The target is a PaaI family thioesterase.

Target sequence: MALTPYAQALGIEIDHDEAGEPVLRVDYSNRVAGRPGFLHGGAMSGLMEMAGFAALQAELTRRGESMRLKPVNIQVEFMRGGTEQVTFAKGSVTRAGRRVALVNAEAWQDDRSKPIALAQIKVLLIPAE

Starting antibody Fv, its heavy and light chains each numbered sequentially: VH: EVQLVESGGGLVQPGGSLRLSCAASGFTSKYGRYHWVRQAPGKGLEWVGLIKPDSGLIIYDPKFQDRATISADNSKNTAYLQMNSLRAEDTAVYYCARQYVSYIDYWGQGTLVTVSS VL: DIQMTQSPSSLSASVGDRVTITCRASRDIYNQLNWYQQKPGKAPKVLIYYAKKLAEGVPSRFSGSGSGTDYTLTISSLQPEDFATYYCLQDERHRWTFGQGTKVEIK

Predicted structure:
């Protein structure tokens, strides 16, 4: 998956865990800052959306499917404030039908068991030409 | 079993060049970053640079930028370090290390390079 | 461009002592700091990542703390097997800088 110019401008990168699943990363900088000492909620939400797309793209690739992804809805729960630290996000596909996929995402910093935010993402699947 | 094996070390004369290899085997994922780190006898660890083979990202410590080249061959699961214009101060054990998201999860055993006339 | 200043360069301590080692970064590194242990003739081994997270299999007597520019590795009760050299490493934006190292000798 290629990152958008917006993601690149924020310093978002695609990493992978030991199993080879995508994990998005963003280092803290003024470009992602919210209130003093905190990560911007919009940057966190964008990170999770891209994590969800990365997970879905990986799943569709494994199924041999070529689809264009169009976000329909993202619902974000901010569990706790993100601080001046590196932030990670990972998506997981809960359902991938013919036209619609449902994807969860979580964001965390120093402790994966204590995510700073969760997201539910609905994605329209459009056949590529 | 997971392994990183460095090779290509040995005795080199000042002004010479060498090419080190880091062969990876047994890893579940083909993804990761390869770092080159060296340690002169009795001295601390010194970072040379990294490659992220899936994206082609290469970053060097500025100290080595003008004479080091890091590359990788994904078909062989191998990363390389080429160094030119060697000096006595380049005498060191050269390690490769592989990193996922958080920290270096694997180190090789190192290969000794000695630069001496 | 980030410089890491690690101190002390060496220390001697008795089994059971509490040992602290510090690293200071030339600017905020946002907890992107790892601690490594290296025994003679061996490759380094990670102890602590992201300033305070204990790596798998590492004894709980090791702990990390700090934030911003100042970070500390603590060994709460030194054991004979803790004789080694310790390094901090900053990992901001994949540009690595090691501290100079701290050699810990058991009396």
């Amino acid at each position: 998956m290629a990152l958008t110019p917006y993601a690149q401008a924020l310093g978002i990168e695609i990493d992978h865990d030991e199993a080879g699943e995508p994990v998005l990363r963003v280092d803290y900088s003024n470009r992602v800052a919210g209130r003093p000492g905190f990560l911007h909620g919009g940057a966190m939400s964008g990170l999770m959306e891209m994590a969800g797309f990365a997970a879905l793209q990986a799943e569709l690739t494994r199924r041999g499917e070529s689809m264009r992804l169009k976000p329909v809805n993202i619902q974000v729960e901010f569990m706790r404030g993100g601080t001046e630290q590196v932030t990670f996000a990972k998506g997981s596909v809960t359902r991938a039908g013919r036209r619609v996929a449902l994807v969860n995402a979580e964001a965390w910093q120093d402790d994966r068991s204590k995510p700073i935010a969760l997201a539910q993402i609905k994605v329209l699947l459009i056949p590529a030409e | 079993e997971v392994q990183l094996v460095e090779s290509g070390g040995g005795l080199v004369q000042p002004g010479g060049s060498l090419r080190l290899s880091c062969a990876a085997s047994g890893f579940t994922s083909k993804y990761g970053r390869y770092h080159w780190v060296r340690q002169a006898p009795g001295k601390g660890l010194e970072w040379v640079g990294l490659i992220k083979p899936d994206s082609g990202l290469i970053i060097y410590d500025p100290k080595f930028q003008d004479r080091a080249t890091i590359s990788a061959d994904n078909s062989k699961n191998t990363a390389y370090l080429q160094m030119n214009s060697l000096r006595a101060e380049d005498t060191a054990v050269y390690y490769c290390a592989r990193q996922y998201v958080s920290y270096i999860d694997y180190w090789g055993q190192g290969t000794l390079v000695t630069v001496s006339s | 461009d980030i410089q890491m200043t690690q101190s002390p360069s060496s220390l001697s301590a008795s089994v059971g002592d509490r040992v602290t080692i510090t690293c200071r970064a030339s600017r905020d590194i946002y907890n992107q700091l790892n601690w490594y242990q290296q025994k003679p003739g061996k490759a380094p081994k990670v102890l602590i990542y992201y300033a305070k997270k204990l790596a798998e299999g590492v004894p709980s007597r090791f702990s990390g703390s700090g934030s911003g520019t100042d970070y500390t590795l603590t060994i709460s009760s030194l054991q004979p097997e803790d004789f080694a050299t310790y390094y901090c490493l900053q990992d901001e934006r994949h540009r690595w800088t090691f501290g100079q190292g701290t050699k810990v000798e058991i009396k």

Every structure and binding outcome here is a computed prediction, and none has been measured.

## Candidate 1

What happens with proline in place of heavy Tyr31, which rests against target His16 from CDR-H1?

Affinity is expected to stay about the same, so the starting design remains the running best. Proline only grazes His16, but new contacts may compensate: heavy Ser29 reaches target Glu18 and Ala19, and heavy Lys52 forms a salt bridge with target Glu13.

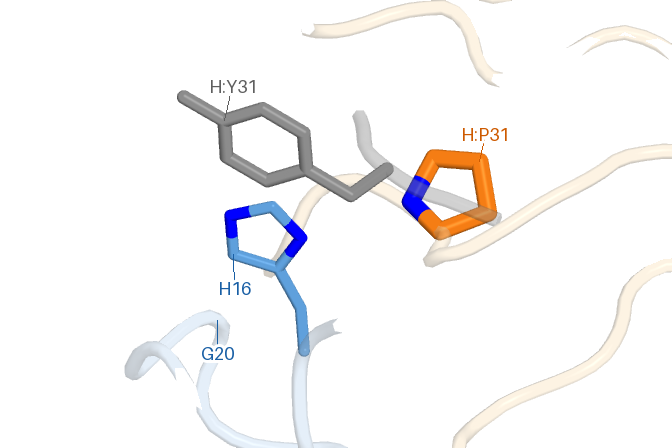
Proline (orange) in place of heavy Tyr31 (gray), with target His16 and Gly20 (blue). In every panel, a dashed line is a polar contact in that particular model; the discussion ignores those that don't recur across predictions.

## Candidate 2

Heavy Arg33 in CDR-H1 forms a salt bridge with target Asp15 but lies near the like charge of target Arg25. How does tyrosine fare in its place?

It is expected to enhance affinity and joins the running best. Tyrosine lies against Asp15 and hydrogen-bonds to it. Light His94 also gains a hydrogen bond to Asp15, while light Asp91 trades its backbone hydrogen bond to Arg25 for a salt bridge. The likely benefit is holding Asp15 without repelling Arg25.

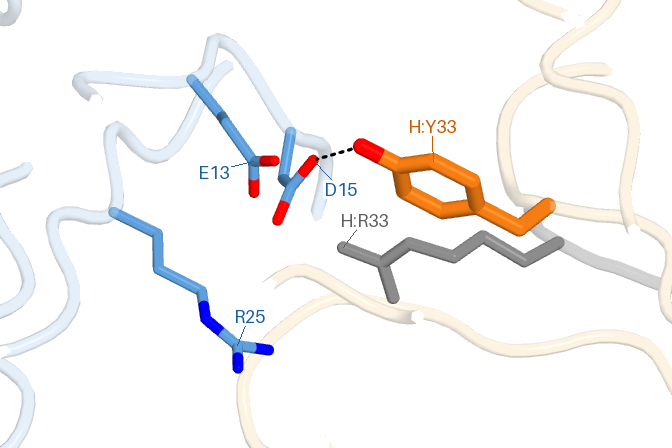
Tyrosine in place of heavy Arg33, with target Glu13, Asp15 and Arg25.

## Candidate 3

What does lysine do in place of heavy Thr28, a CDR-H1 residue hydrogen-bonded to the backbone of target Glu18?

Little change in affinity is expected, and threonine stays. Lysine loses the bond and scarcely reaches Glu18, suggesting that this contact contributes little.

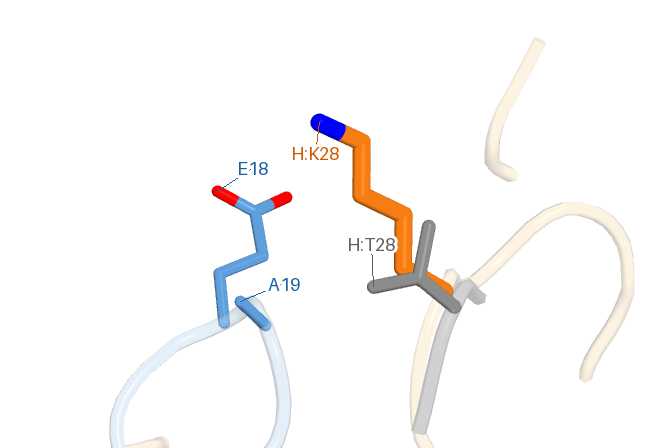
Lysine in place of heavy Thr28, with target Glu18 and Ala19.

## Candidate 4

Light Arg93 in CDR-L3 lies against target Glu13 and Asp27, making a salt bridge to the first and a hydrogen bond from its backbone to the second. What follows with tryptophan in its place?

This candidate is expected to be a far weaker binder and is dropped. No reliable bound arrangement emerges. A bulky, neutral ring probably suits these acidic neighbors poorly.

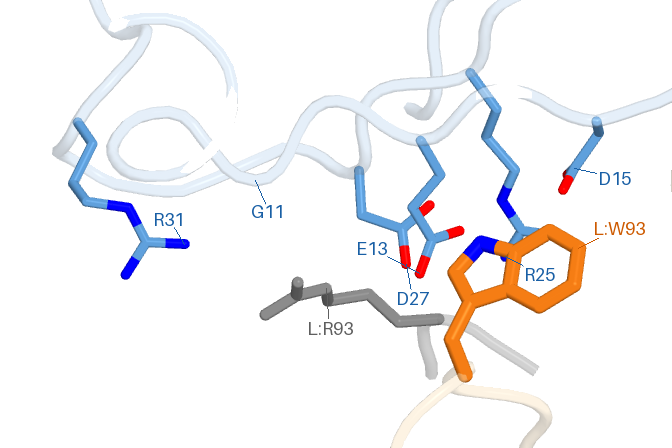
Tryptophan in place of light Arg93, overlaid on the earlier design's pose, with target Glu13, Arg25, Asp27 and Arg31.

## Candidate 5

How does phenylalanine perform in place of heavy Tyr33, which contacts and hydrogen-bonds to target Asp15?

The replacement is expected to reduce affinity sharply, so tyrosine stays. The antibody can no longer be placed on the target with confidence. Since phenylalanine lacks only the hydroxyl, the hydrogen bond to Asp15 is probably central to this position.

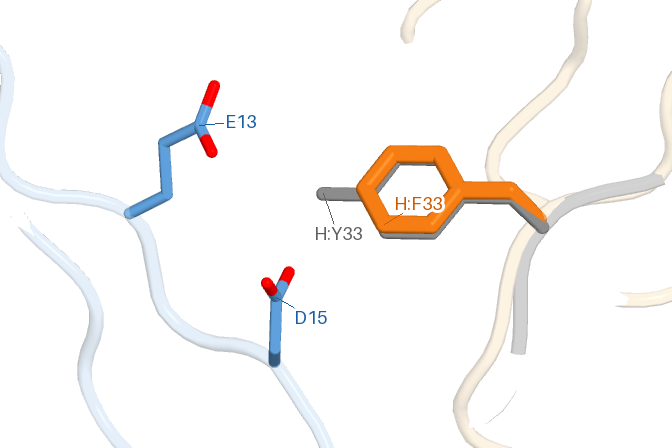
Phenylalanine in place of heavy Tyr33, overlaid on the earlier design's pose, with target Glu13 and Asp15.

## Candidate 6

Light Lys53 in CDR-L2 hydrogen-bonds to the backbone of target Asp110. What is the effect of leucine in its place?

A weaker binder is expected, and lysine is retained. Leucine touches Asp110, but its side chain cannot hydrogen-bond. Although light Lys52 gains a salt bridge to Asp110, light Asp91 loses its bridge to target Arg25 and light Arg93 fits less closely. This acidic target loop seems to prefer a polar, positive partner.

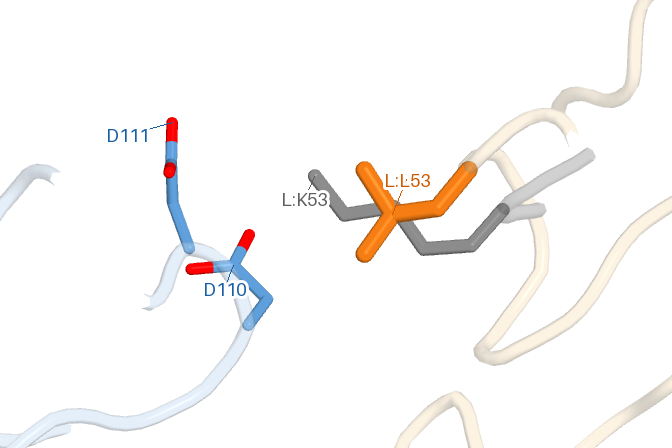
Leucine in place of light Lys53, with target Asp110 and Asp111.

## Candidate 7

What comes of lysine in place of light Arg93, which contacts target Asp27 and forms a salt bridge with target Glu13?

It is expected to reduce affinity, leaving the running best unchanged. Lysine keeps the contact and backbone hydrogen bond with Asp27 but loses Glu13. The charge is the same, so arginine's longer reach and broader tip probably matter in this setting.

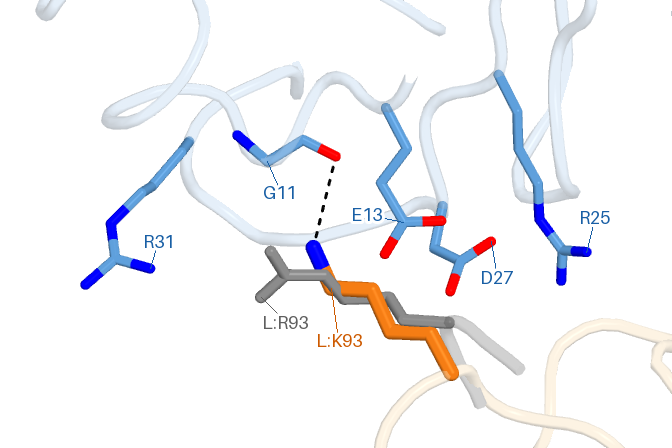
Lysine in place of light Arg93, with target Glu13, Arg25, Asp27 and Arg31.

## Candidate 8

Light Glu92 in CDR-L3 only brushes target Asp27. What does tyrosine do in its place?

The candidate is expected to be a stronger binder and becomes the running best. Tyrosine hydrogen-bonds to the backbone of target Tyr28. Elsewhere, heavy Tyr103 meets target Phe88, while light Asp91 and His94 lose their bonds to target Arg25 and Asp15, respectively. The gain plausibly comes from the new hydrogen bond and the removal of a negative charge beside Asp27.

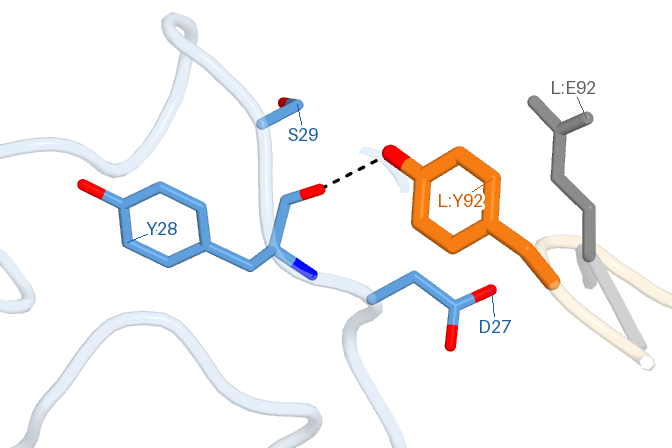
Tyrosine in place of light Glu92, with target Asp27, Tyr28 and Ser29.

## Candidate 9

Light Arg93 now rests against target Asp27, close to the like charge of target Arg31 and without its bridge to target Glu13. How does lysine fare in its place here?

Affinity is expected to be essentially unchanged, and arginine stays. Lysine preserves the Asp27 contact, though heavy Tyr103 leaves target Phe88. With no Glu13 bridge to lose, either positive residue seems adequate, illustrating how a replacement's effect can depend on its neighbors.

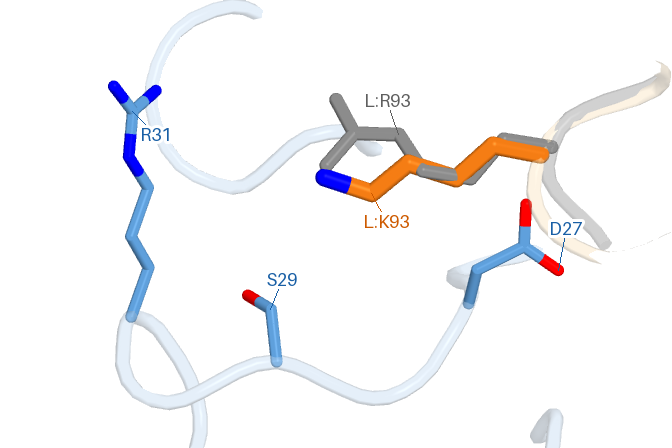
Lysine in place of light Arg93, with target Asp27, Ser29 and Arg31.

## Candidate 10

What happens with valine in place of heavy Tyr106, a CDR-H3 residue that leans on target Glu18 and hydrogen-bonds to it?

Valine is expected to reduce affinity and is not kept. It makes no lasting target contact, probably because it is too short and has no hydroxyl. Light Tyr50 also shifts from target Gln85 to Phe88.

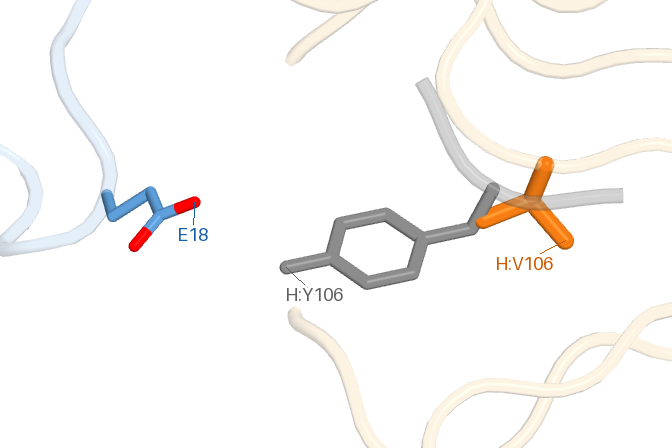
Valine in place of heavy Tyr106, with target Glu18.

## Candidate 11

Light Tyr50 in CDR-L2 touches target Gln85, Val86, Gln109 and Asp110, with a hydrogen bond to Gln85. What follows with leucine in its place?

This replacement is expected to enhance affinity and is carried forward. Leucine keeps only the Asp110 contact. Light His94 settles against target Arg25, and light Arg93 is no longer near target Arg31, while heavy Val101 and Tyr103 lose contact with target His16 and Phe88, respectively. A smaller side chain may let the light chain sit more comfortably, but the contacts do not clearly explain the gain.

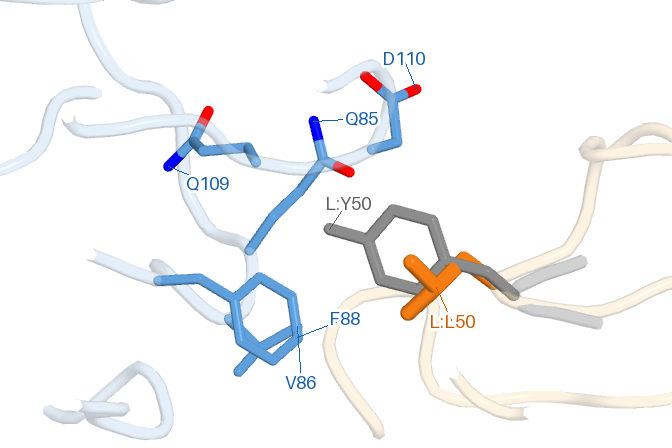
Leucine in place of light Tyr50, with target Gln85, Val86, Phe88, Gln109 and Asp110.

## Candidate 12

How does phenylalanine perform in place of heavy Tyr31, which now lies against target His16 and Gly20?

A much weaker binder is expected, so tyrosine remains. Phenylalanine keeps His16 but loses Gly20, and the light chain loses close contacts with target Asp110 and Asp27. The missing hydroxyl is an incomplete explanation, since proline also lacks it and is tolerated in the starting design.

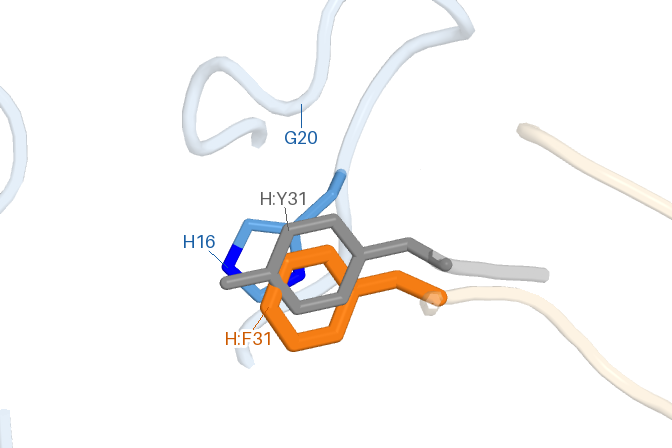
Phenylalanine in place of heavy Tyr31, with target His16 and Gly20.

## Candidate 13

Heavy Val101 in CDR-H3 nestles against target strand residues Asp15, Val23 and Phe88. What is the effect of tryptophan in its place?

It is expected to reduce affinity and is set aside. Tryptophan keeps those contacts and adds target His16, Asp17 and Trp108, but light Gln32 and His94 lose contact with target Val86 and Arg25, respectively. The large ring may gain its extra surface by disturbing the light chain's fit.

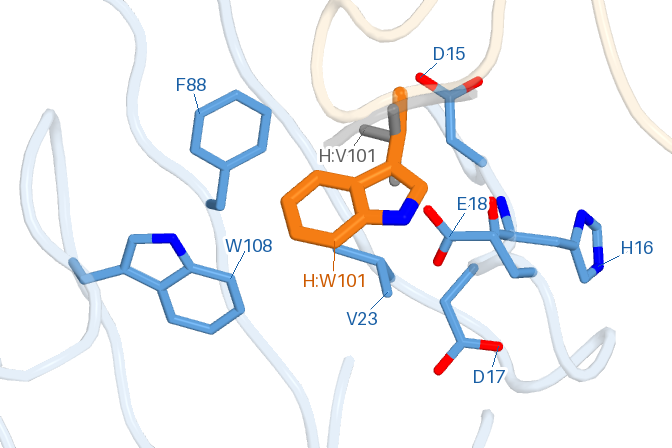
Tryptophan in place of heavy Val101, with target Asp15, His16, Asp17, Val23, Phe88 and Trp108.

## Candidate 14

What comes of restoring glutamate in place of light Tyr92, which touches target Asp27 and hydrogen-bonds to the backbone of target Tyr28?

The result is expected to be a weaker binder, and tyrosine is kept. Glutamate hardly reaches either residue, and light His94 fits less closely against target Glu13. This supports the idea that a neutral hydrogen-bond donor suits the site better than an acid.

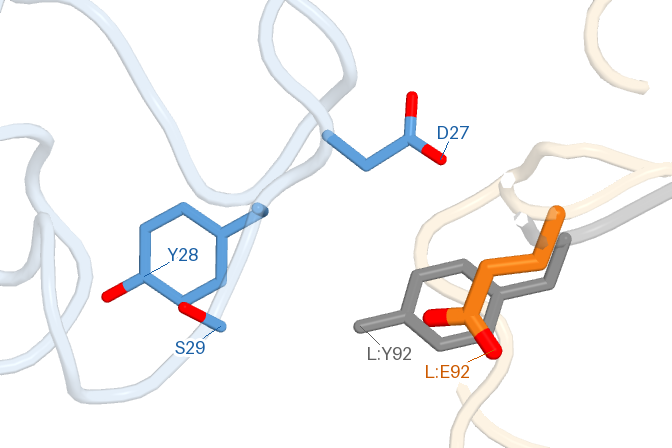
Glutamate in place of light Tyr92, with target Asp27, Tyr28 and Ser29.

## Candidate 15

Light Arg93 now lies along target Asp27 and hydrogen-bonds to it through its own backbone. What does valine do in its place?

Valine is expected to reduce affinity greatly and is discarded. The prediction yields no trustworthy complex. As with tryptophan, the likely problem is losing a long, flexible, positive side chain beside an acidic surface.

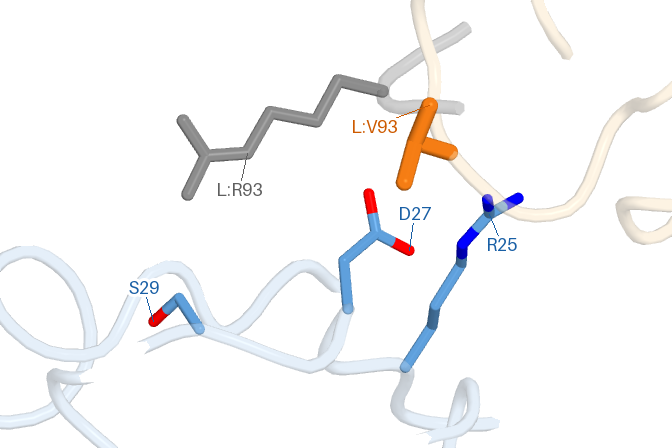
Valine in place of light Arg93, overlaid on the earlier design's pose, with target Arg25, Asp27 and Ser29.

## Candidate 16

How does histidine fare in place of light Tyr30, which contacts target Tyr28 and Glu84 from CDR-L1?

Expected affinity holds about level, and the running best stands. Histidine retains Tyr28 and loses Glu84, suggesting that a smaller ring suffices.

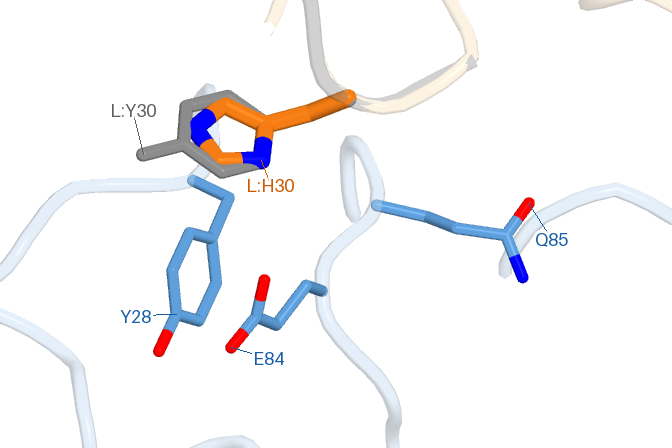
Histidine in place of light Tyr30, with target Tyr28, Glu84 and Gln85.

## Candidate 17

What happens with leucine in place of heavy Tyr31, the neighbor of target His16 and Gly20?

This candidate is expected to be a far weaker binder and is not adopted. Like phenylalanine, leucine keeps His16 and loses Gly20. Tyrosine's reach may matter in this running best, though so small a change in contacts does not account for so large a drop.

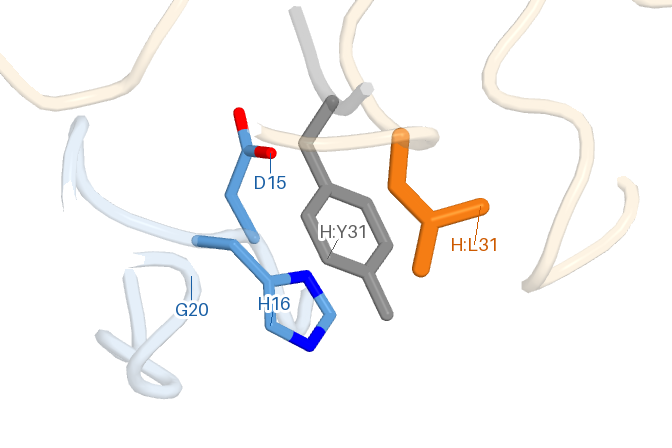
Leucine in place of heavy Tyr31, with target Asp15, His16 and Gly20.

## What the predictions favor

The overall best is candidate 11, which is expected to be a far stronger binder than the starting design. It carries tyrosine in place of heavy Arg33, tyrosine in place of light Glu92 and leucine in place of light Tyr50.

Final sequence: VH: EVQLVESGGGLVQPGGSLRLSCAASGFTSKYGYYHWVRQAPGKGLEWVGLIKPDSGLIIYDPKFQDRATISADNSKNTAYLQMNSLRAEDTAVYYCARQYVSYIDYWGQGTLVTVSS VL: DIQMTQSPSSLSASVGDRVTITCRASRDIYNQLNWYQQKPGKAPKVLIYLAKKLAEGVPSRFSGSGSGTDYTLTISSLQPEDFATYYCLQDYRHRWTFGQGTKVEIK

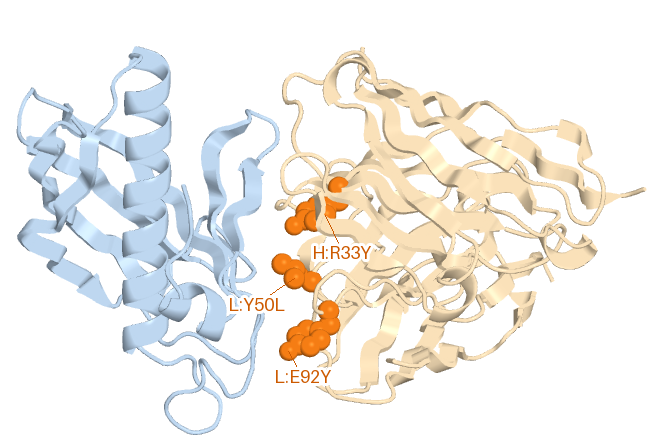
The final complex, with the target pale blue, the binder pale orange and the side chains that differ from the start as orange spheres.

On the heavy chain, the predictions favor tyrosines that hydrogen-bond to the target's acids: Tyr33 for target Asp15 and Tyr106 for target Glu18. They also favor compact Val101 against target Val23 and Phe88 and, in the final setting, Tyr31 against target His16 and Gly20. Heavy Lys52 forms a salt bridge with target Asp15, though its contribution is untested.

On the light chain, they favor Tyr92 for bonding to the backbone of target Tyr28, a long positive side chain at position 93 beside target Asp27, and Lys53 near target Asp110 and Asp111. Leucine is preferred to tyrosine at light position 50, while light position 30 accepts tyrosine or histidine.

The predictions argue against matching the nearby target charge at heavy position 33 or light position 92, giving up the tyrosines that bond to acids, or putting hydrophobic residues at light positions 53 and 93. They also discourage adding bulk at heavy position 101, where touching more of the target brings lower expected affinity.